Shaping a minibinder for YunG

The surface to be covered on the bacterial protein YunG is a stretch of loop and a neighboring patch of helix. The binder is a helical miniprotein of 93 residues. All structures and binding effects here come from computation, not from measurement.

Target sequence: MYTENDLLRALRKSWSIQSSSKWSIDNPAKGQCGVTALVVNDILGGKIYKTWLDEGWHFYNTFDGERKDFTQEQFSYNLEYQDVRSNREEAFQDTNDIQYSYLKSQVYESLRES

Starting binder: SSTEELFALLEGLQEALYLSKRGEMTEEGEKAAREIMPKIMEREDVSEILNLIEQLYDYGIYDVAREALDRAEKFDKTPKDQAHFERLREKMN

Co-folded model of the target and the binder:
């Protein structure tokens, strides 16, 4: 089974403009929160939570009540987490089938190779 | 398929951004972006297109970004996308 660290490494290799049009060279995790929460949920299970930011809902994961925000690195400051319960349908509103299929495929491929 | 073609176009655009950031290949990056961006824009996915335009501008591919924004003016836009378009006009002028 894959660890959270294995998954984070795979995500960092996989985030690209194909997984979010907000991607940038200097901030690969930008715009990736919904699509990442979905792929993490596919692989590690857990629950999806959200926090309201000026630019909209920010999605992330929890495992056994512990928050894991895999795209936290997109922010240069600490977030004030609200930890509102969410779900896959809401997280999917932050992405689309093309971007989700891309990230999922790349992450699984990266995990298999390591 | 149409999806595979889009992935390849986006990969090429990402490479153009890298070339521009390095500074040594800015002309080559601009040439690639000029060939790719119109093909991506055929899908008229306005929200995605506006994000890509902003990336082009932020990484120094100014002329392609401005031309793409001009072309996007004609696309149907939600109020959110119209607001984004107007912010880009202000930012890029």
């Amino acid at each position: 089974m894959y660890t959270e660290n294995d998954l984070l490494r795979a995500l960092r290799k996989s985030w690209s403009i194909q997984s979010s049009s907000k991607w940038s060279i200097d901030n690969p995790a930008k715009g990736q929160c919904g699509v990442t929460a979905l792929v993490v949920n596919d692989i590690l299970g857990g629950k999806i939570y959200k926090t309201w930011l000026d630019e909209g809902w920010h999605f992330y994961n929890t495992f056994d009540g512990e928050r894991k925000d895999f795209t936290q690195e997109q922010f240069s400051y600490n977030l004030e987490y609200q930890d509102v319960r969410s779900n896959r349908e809401e997280a999917f509103q932050d992405t689309n089938d093309i971007q989700y299929s891309y990230l999922k495929s790349q992450v699984y491929e990266s995990l298999r190779e390591s | 398929s149409s999806t595979e073609e889009l992935f390849a176009l986006l990969e090429g655009l990402q490479e153009a951004l890298y070339l521009s950031k390095r500074g040594e290949m800015t002309e080559e990056g601009e040439k690639a972006a000029r060939e790719i961006m119109p093909k991506i824009m055929e899908r008229e996915d306005v929200s995605e297109i506006l994000n890509l335009i902003e990336q082009l501008y932020d990484y120094g591919i100014y002329d392609v970004a401005r031309e793409a924004l001009d072309r996007a003016e004609k696309f149907d836009k939600t109020p959110k996308d119209q607001a984004h378009f107007e912010r880009l006009r202000e930012k890029m002028n």

The target's loop runs through I17, Q18 and S21 to D26, and its helix offers I98, Q99 and Y102. The binder meets them with its first and third helices. Each round applies mutations to the baseline, the best design so far, and every mutation is in the binder.

Round 1. Is E48Q+Y59F predicted to be a poorer binder than the baseline?

Result: Yes, a much poorer one. In the third helix, Q48 keeps the hydrogen bonds that E48 makes to target S21 and Q99. F59 still rests on target I25, but it loses contact with S24 and, lacking a hydroxyl, both hydrogen bonds to D26. Those bonds are the likeliest cause, though this round cannot separate the mutations.

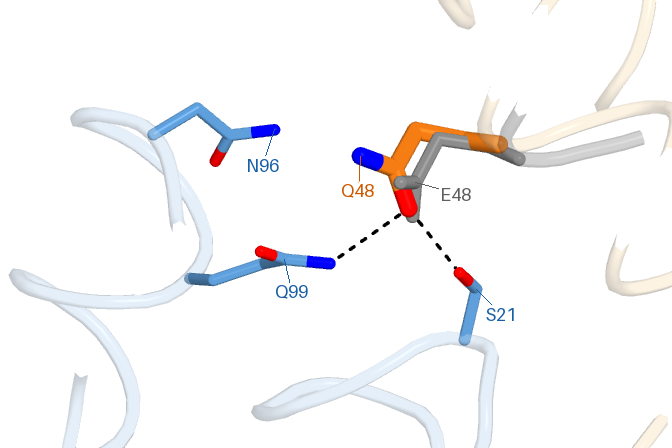
E48Q near target S21, N96 and Q99, with the old side chain gray, the new one orange and target residues blue. In every panel, a dashed line is a polar contact in that particular model; the discussion ignores those that don't recur across predictions.

Round 2. What is the verdict on Q14R+N51Y: tighter, looser or the same predicted binding?

Result: Far looser. In the baseline, first-helix Q14 hydrogen bonds to the backbone of target I17 and lies against W23, while third-helix N51 hydrogen bonds to target S21. With both amides replaced by larger groups, no reliable bound arrangement emerges. Either mutation could be responsible.

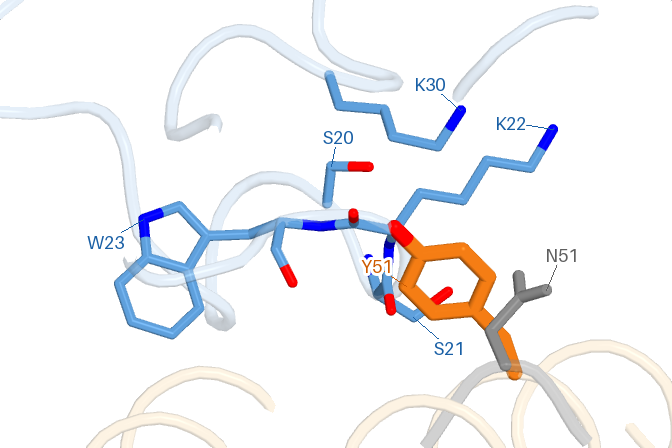
N51Y overlaid on the baseline pose, beside target S21, K22 and W23.

Round 3. Does predicted binding rise after L10M?

Result: No, it falls sharply. Methionine touches target I17 and Q18 from the first helix just as leucine does, and the only contact lost is the packing of binder E48 against target S21. So small a difference does not explain the drop.

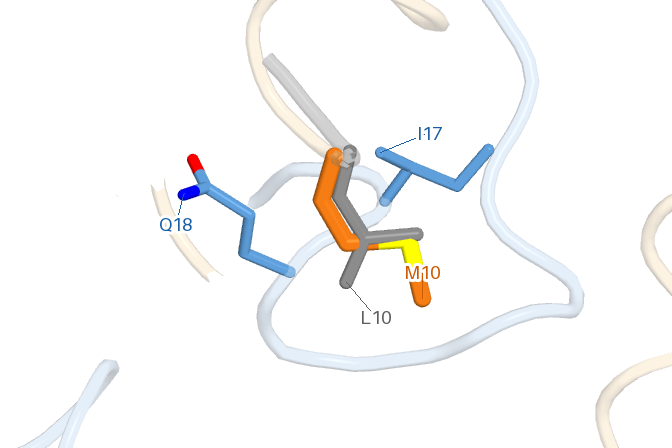
L10M beside target I17 and Q18.

Round 4. What does Q55K do to predicted affinity?

Result: It lowers it greatly. Q55, in the third helix, hydrogen bonds to the backbone of target W23. The lysine variant has no dependable docked structure. Its amine may be poorly placed to bond with this backbone, but there are no new contacts to check.

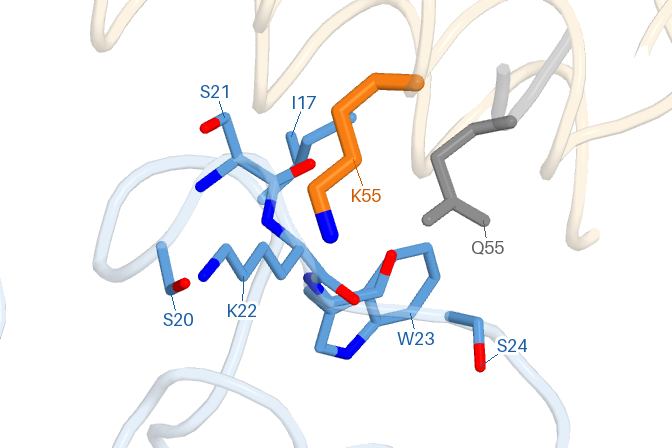
Q55K overlaid on the baseline pose, along target S21, K22, W23 and S24.

Round 5. Suppose L52Y is swapped in: is that an upgrade for predicted binding?

Result: Yes, an upgrade. Tyrosine sits against target I17 and S21 from the third helix, as leucine does, and its broad ring may cover them more fully. Binder Q55 gains contact with target S24, while binder L10 and N51 lose touch with target I17 and K22 respectively. L52Y joins the baseline.

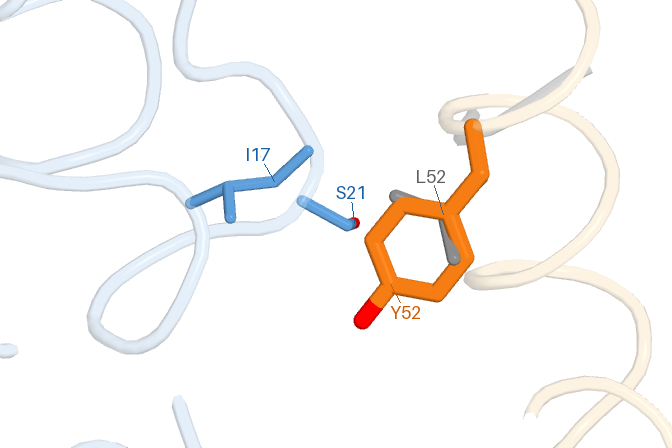
L52Y beside target I17 and S21.

Round 6. If N51S is the only difference from the baseline, does predicted binding stay the same?

Result: No, it decreases. Serine still touches target S21 but gives up asparagine's hydrogen bond to it, probably because its reach is shorter. Binder Q14 also stops packing against target I17.

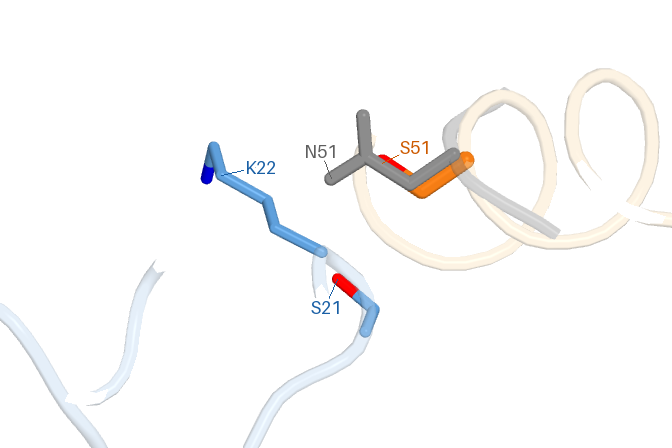
N51S beside target S21 and K22.

Round 7. Is the Y52Q variant expected to bind more poorly than the baseline?

Result: Yes, far more poorly. The ring that covers target I17 and S21 becomes a flexible polar chain, and the binder can no longer be placed with confidence. Since leucine and tyrosine both support docking, this spot seems to need a sizable nonpolar surface.

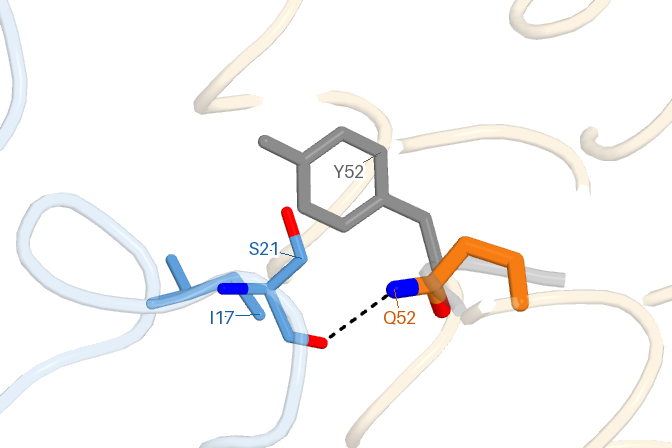
Y52Q beside target I17 and S21.

Round 8. With N51Y alone, is predicted binding tighter, looser or the same?

Result: Much looser. Tyrosine replaces the amide bonded to target S21, and no reliable complex forms in the model. The ring is probably too bulky so close to the loop. This mutation could account for round 2 by itself, which leaves the effect of Q14R unknown.

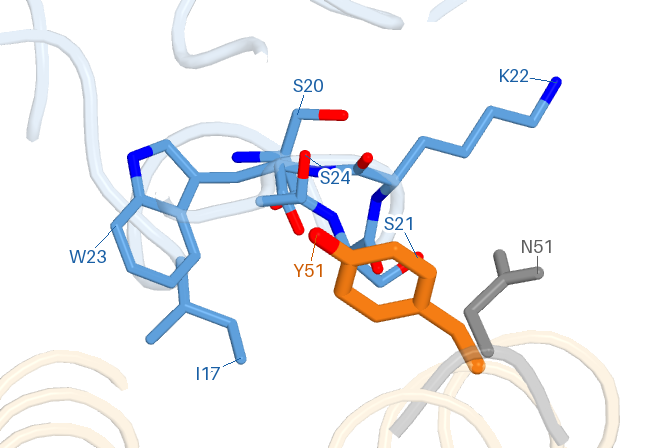
N51Y overlaid on the baseline pose, near target I17, S21, K22 and W23.

Round 9. Does Q55E make computed binding rise?

Result: No, it falls. Glutamate keeps the contact with target S24 but loses the hydrogen bond to the W23 backbone. It has nearly glutamine's shape, yet its charged carboxylate cannot donate a hydrogen bond, which is probably what this backbone needs.

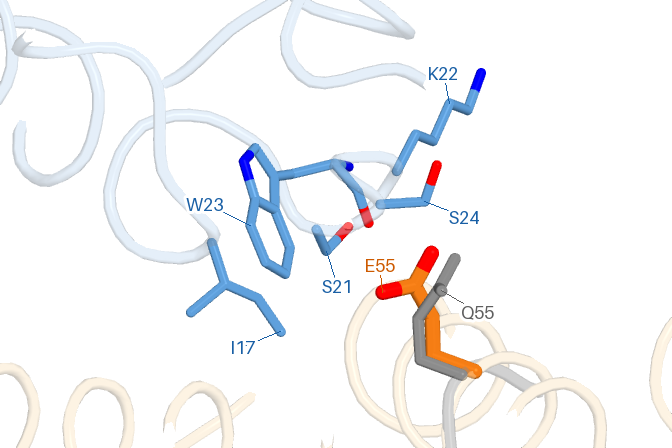
Q55E near target S21, W23 and S24.

Round 10. What happens to predicted affinity with K21A?

Result: It is about unchanged. Binder K21, in the first helix, lies against target I25 and forms a salt bridge with D26. Alanine loses the bridge and only grazes I25. Water competes well for exposed charges, which may be why the pairing counts for little. The baseline keeps K21.

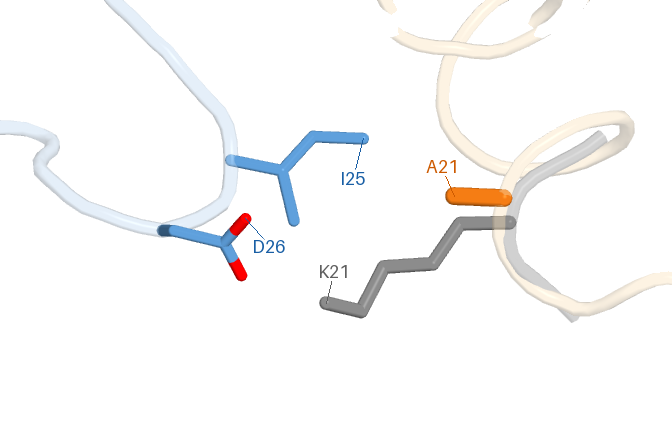
K21A beside target I25 and D26.

Round 11. Would swapping in L13M+L17Q upgrade predicted binding?

Result: No, it is a large downgrade. In the first helix, L13 rests on target I17, and binder L17 brushes target I17, W23 and I25. The variant yields no trustworthy bound structure. A polar glutamine may suit these nonpolar neighbors badly, but the methionine could also be at fault.

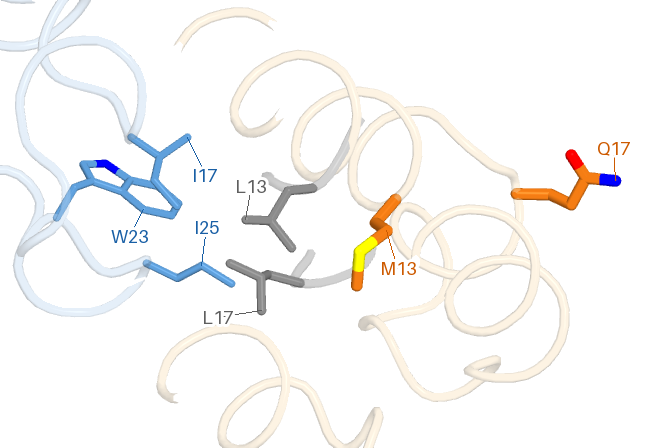
L13M+L17Q overlaid on the baseline pose, near target I17, W23 and I25.

Round 12. If F7Y+K31E is all that changes, does predicted binding remain the same?

Result: No, it increases. In the first helix, Y7 keeps phenylalanine's packing against target Q18, I98 and Y102 and its backbone hydrogen bond to Q18. The added hydroxyl also bonds to the backbone of I98 and Y102. Position 31, in the second helix, has no lasting target contact either way. The new bonds are the likelier explanation, though neither mutation is tested alone. Both join the baseline.

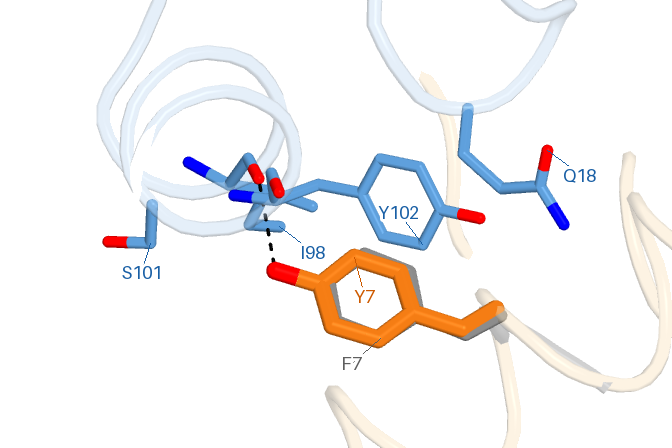
F7Y beside target Q18, I98, S101 and Y102.

Round 13. Is L13I a poorer binder in the prediction?

Result: No, a roughly equivalent one. Isoleucine makes only slight contact with target I17, where leucine packs against it. That particular contact appears to add little. L13 stays.

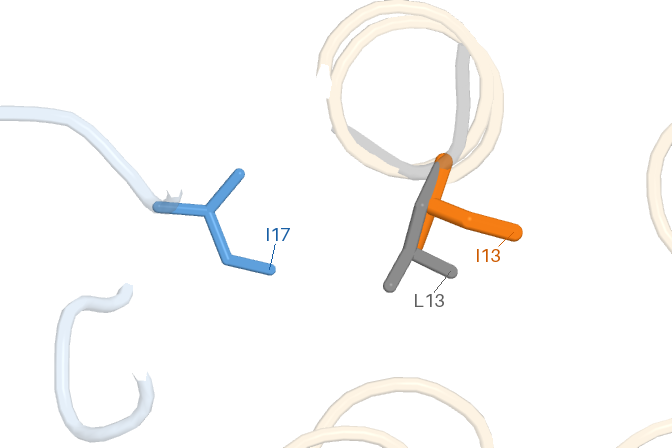
L13I beside target I17.

Round 14. How does Q14L come out: tighter, looser or the same modelled binding?

Result: Far looser. Leucine still touches target W23 but loses both the packing against I17 and the hydrogen bond to its backbone. A new bond from binder E11 to target Q18 does not compensate. Position 14 seems to need a precisely placed polar tip.

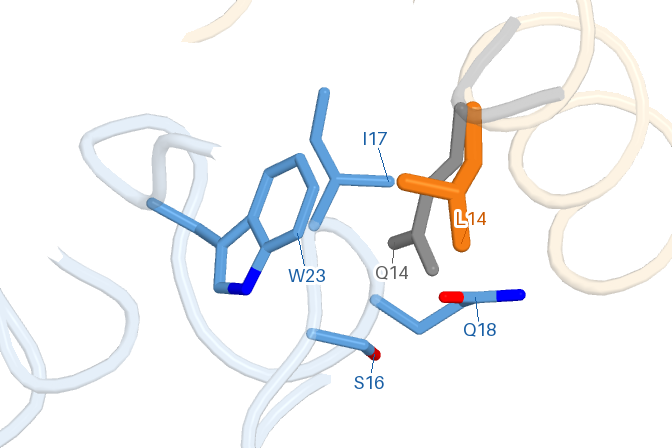
Q14L near target I17, Q18 and W23.

Round 15. Is binding expected to rise after Y7K+Y18F?

Result: No, it falls steeply. K7 hardly reaches target Q18 and loses all of tyrosine's hydrogen bonds and its contacts with I98 and Y102. Binder L6 comes off target I98 too. Further along the first helix, binder F18 keeps its packing on target W23 and I25, and binder Y59 gains packing on target S24 and D26. The losses point to Y7K, without isolating it.

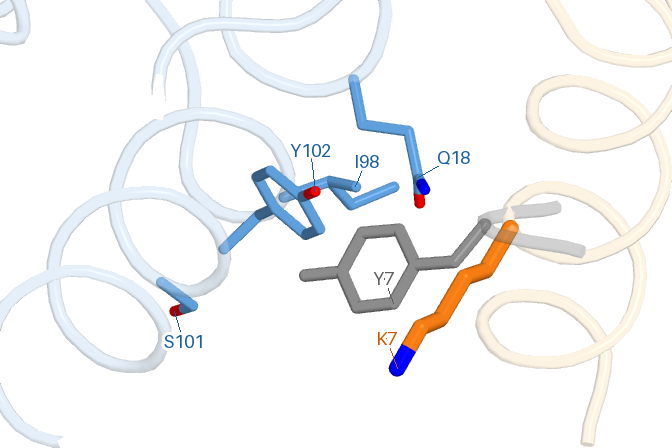
Y7K near target Q18, I98, S101 and Y102.

Round 16. What does Q14E+Y59W do to computed affinity?

Result: It lowers it greatly, leaving the docking uncertain. Glutamate lacks the donor with which Q14 probably bonds to the target I17 backbone. Tryptophan lacks the hydroxyl that Y59 offers target D26, and it is bulkier. Either loss could matter.

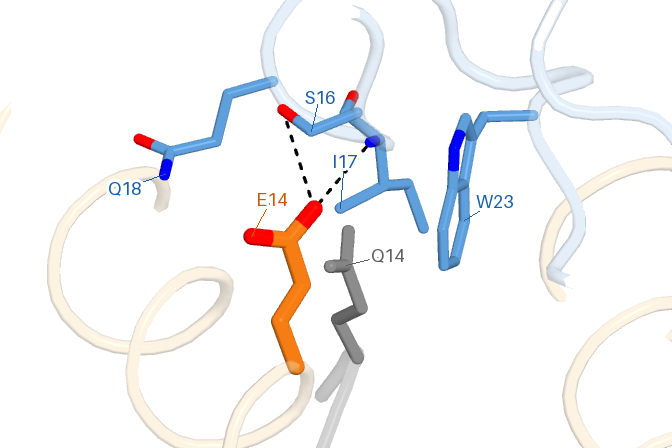
Q14E near target I17, Q18 and W23.

Round 17. Suppose the binder carries L10F+Q14N: is that a predicted upgrade?

Result: No, a major downgrade, with no convincing bound arrangement. Phenylalanine adds bulk where L10 meets target Q18. Asparagine keeps an amide but is one carbon shorter than Q14, so it may miss the target I17 backbone. The two effects cannot be told apart.

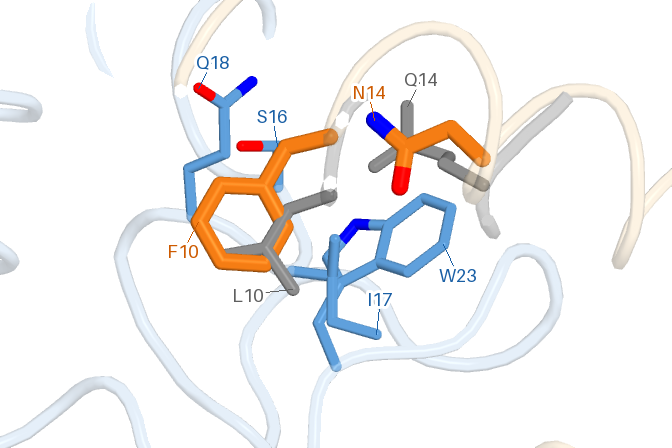
L10F+Q14N near target I17, Q18 and W23.

Round 18. With E48Q as the only difference, does predicted binding hold steady?

Result: Yes, it remains about the same. Glutamine preserves the hydrogen bonds to target S21 and Q99 and the packing on S21, so the charge seems dispensable. Although the baseline has changed since round 1, this points to Y59F as the cause of that drop. E48 stays.

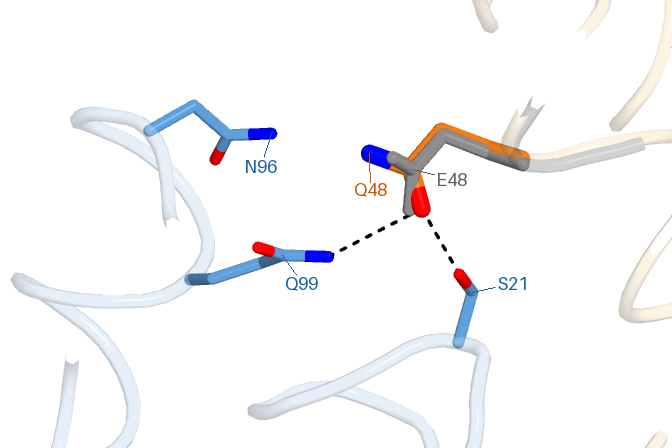
E48Q beside target S21, N96 and Q99.

Round 19. Is S2E+Q55R predicted to bind more poorly than the baseline?

Result: No, about equally well. Position 2, at the start of the first helix, has no steady contact before or after. R55 stays against target S24 and trades the backbone hydrogen bond at W23 for one at S21. Binder L10 takes over contact with target I17 from L13, and binder Y59 adds packing on target S24 and a bond to the I25 backbone. These may offset the lost bond, and they suggest that charge alone does not explain Q55K. Neither mutation is kept.

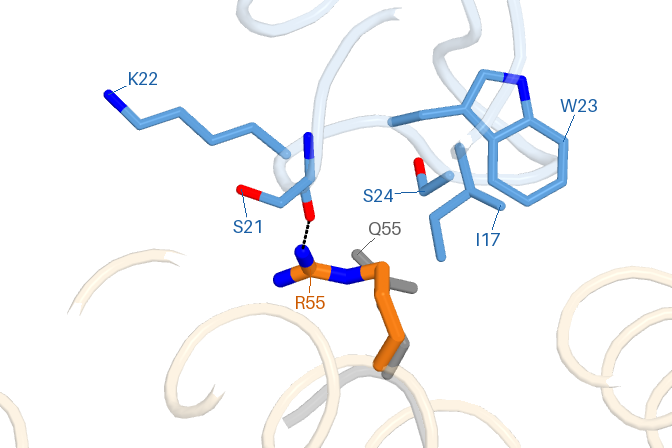
Q55R near target S21, W23 and S24.

The best design is the starting binder with F7Y+K31E+L52Y. It is predicted to bind far better than the start, with a confidently modelled interface.

Final binder: SSTEELYALLEGLQEALYLSKRGEMTEEGEEAAREIMPKIMEREDVSEILNYIEQLYDYGIYDVAREALDRAEKFDKTPKDQAHFERLREKMN

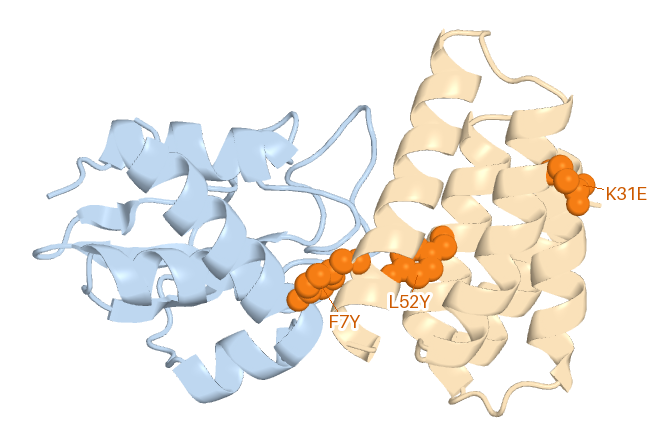
The final complex, with the target pale blue, the binder pale orange and the side chains that differ from the start as orange spheres.

Against YunG, the predictions favor aromatic packing combined with well-placed hydrogen bonds, many of them to the target's backbone. They favor tyrosine at binder position 52, covering target I17 and S21, and probably at 7, bonding to the target's helix, and at 59, bonding to target D26. They also favor Q14 for the target I17 backbone, N51 for target S21, and a donor at 55 that reaches the loop backbone: glutamine, or possibly arginine. Leucine is the safest choice at binder positions 10 and 17.

There is some freedom in the binder, as Q48, I13 and A21 each leave predicted binding about level. The models argue against leucine at 14, serine or tyrosine at 51, glutamine at 52, lysine or glutamate at 55 and methionine at 10. On the evidence of paired mutations, they also discourage removing the ring at 7 or the hydroxyl at 59.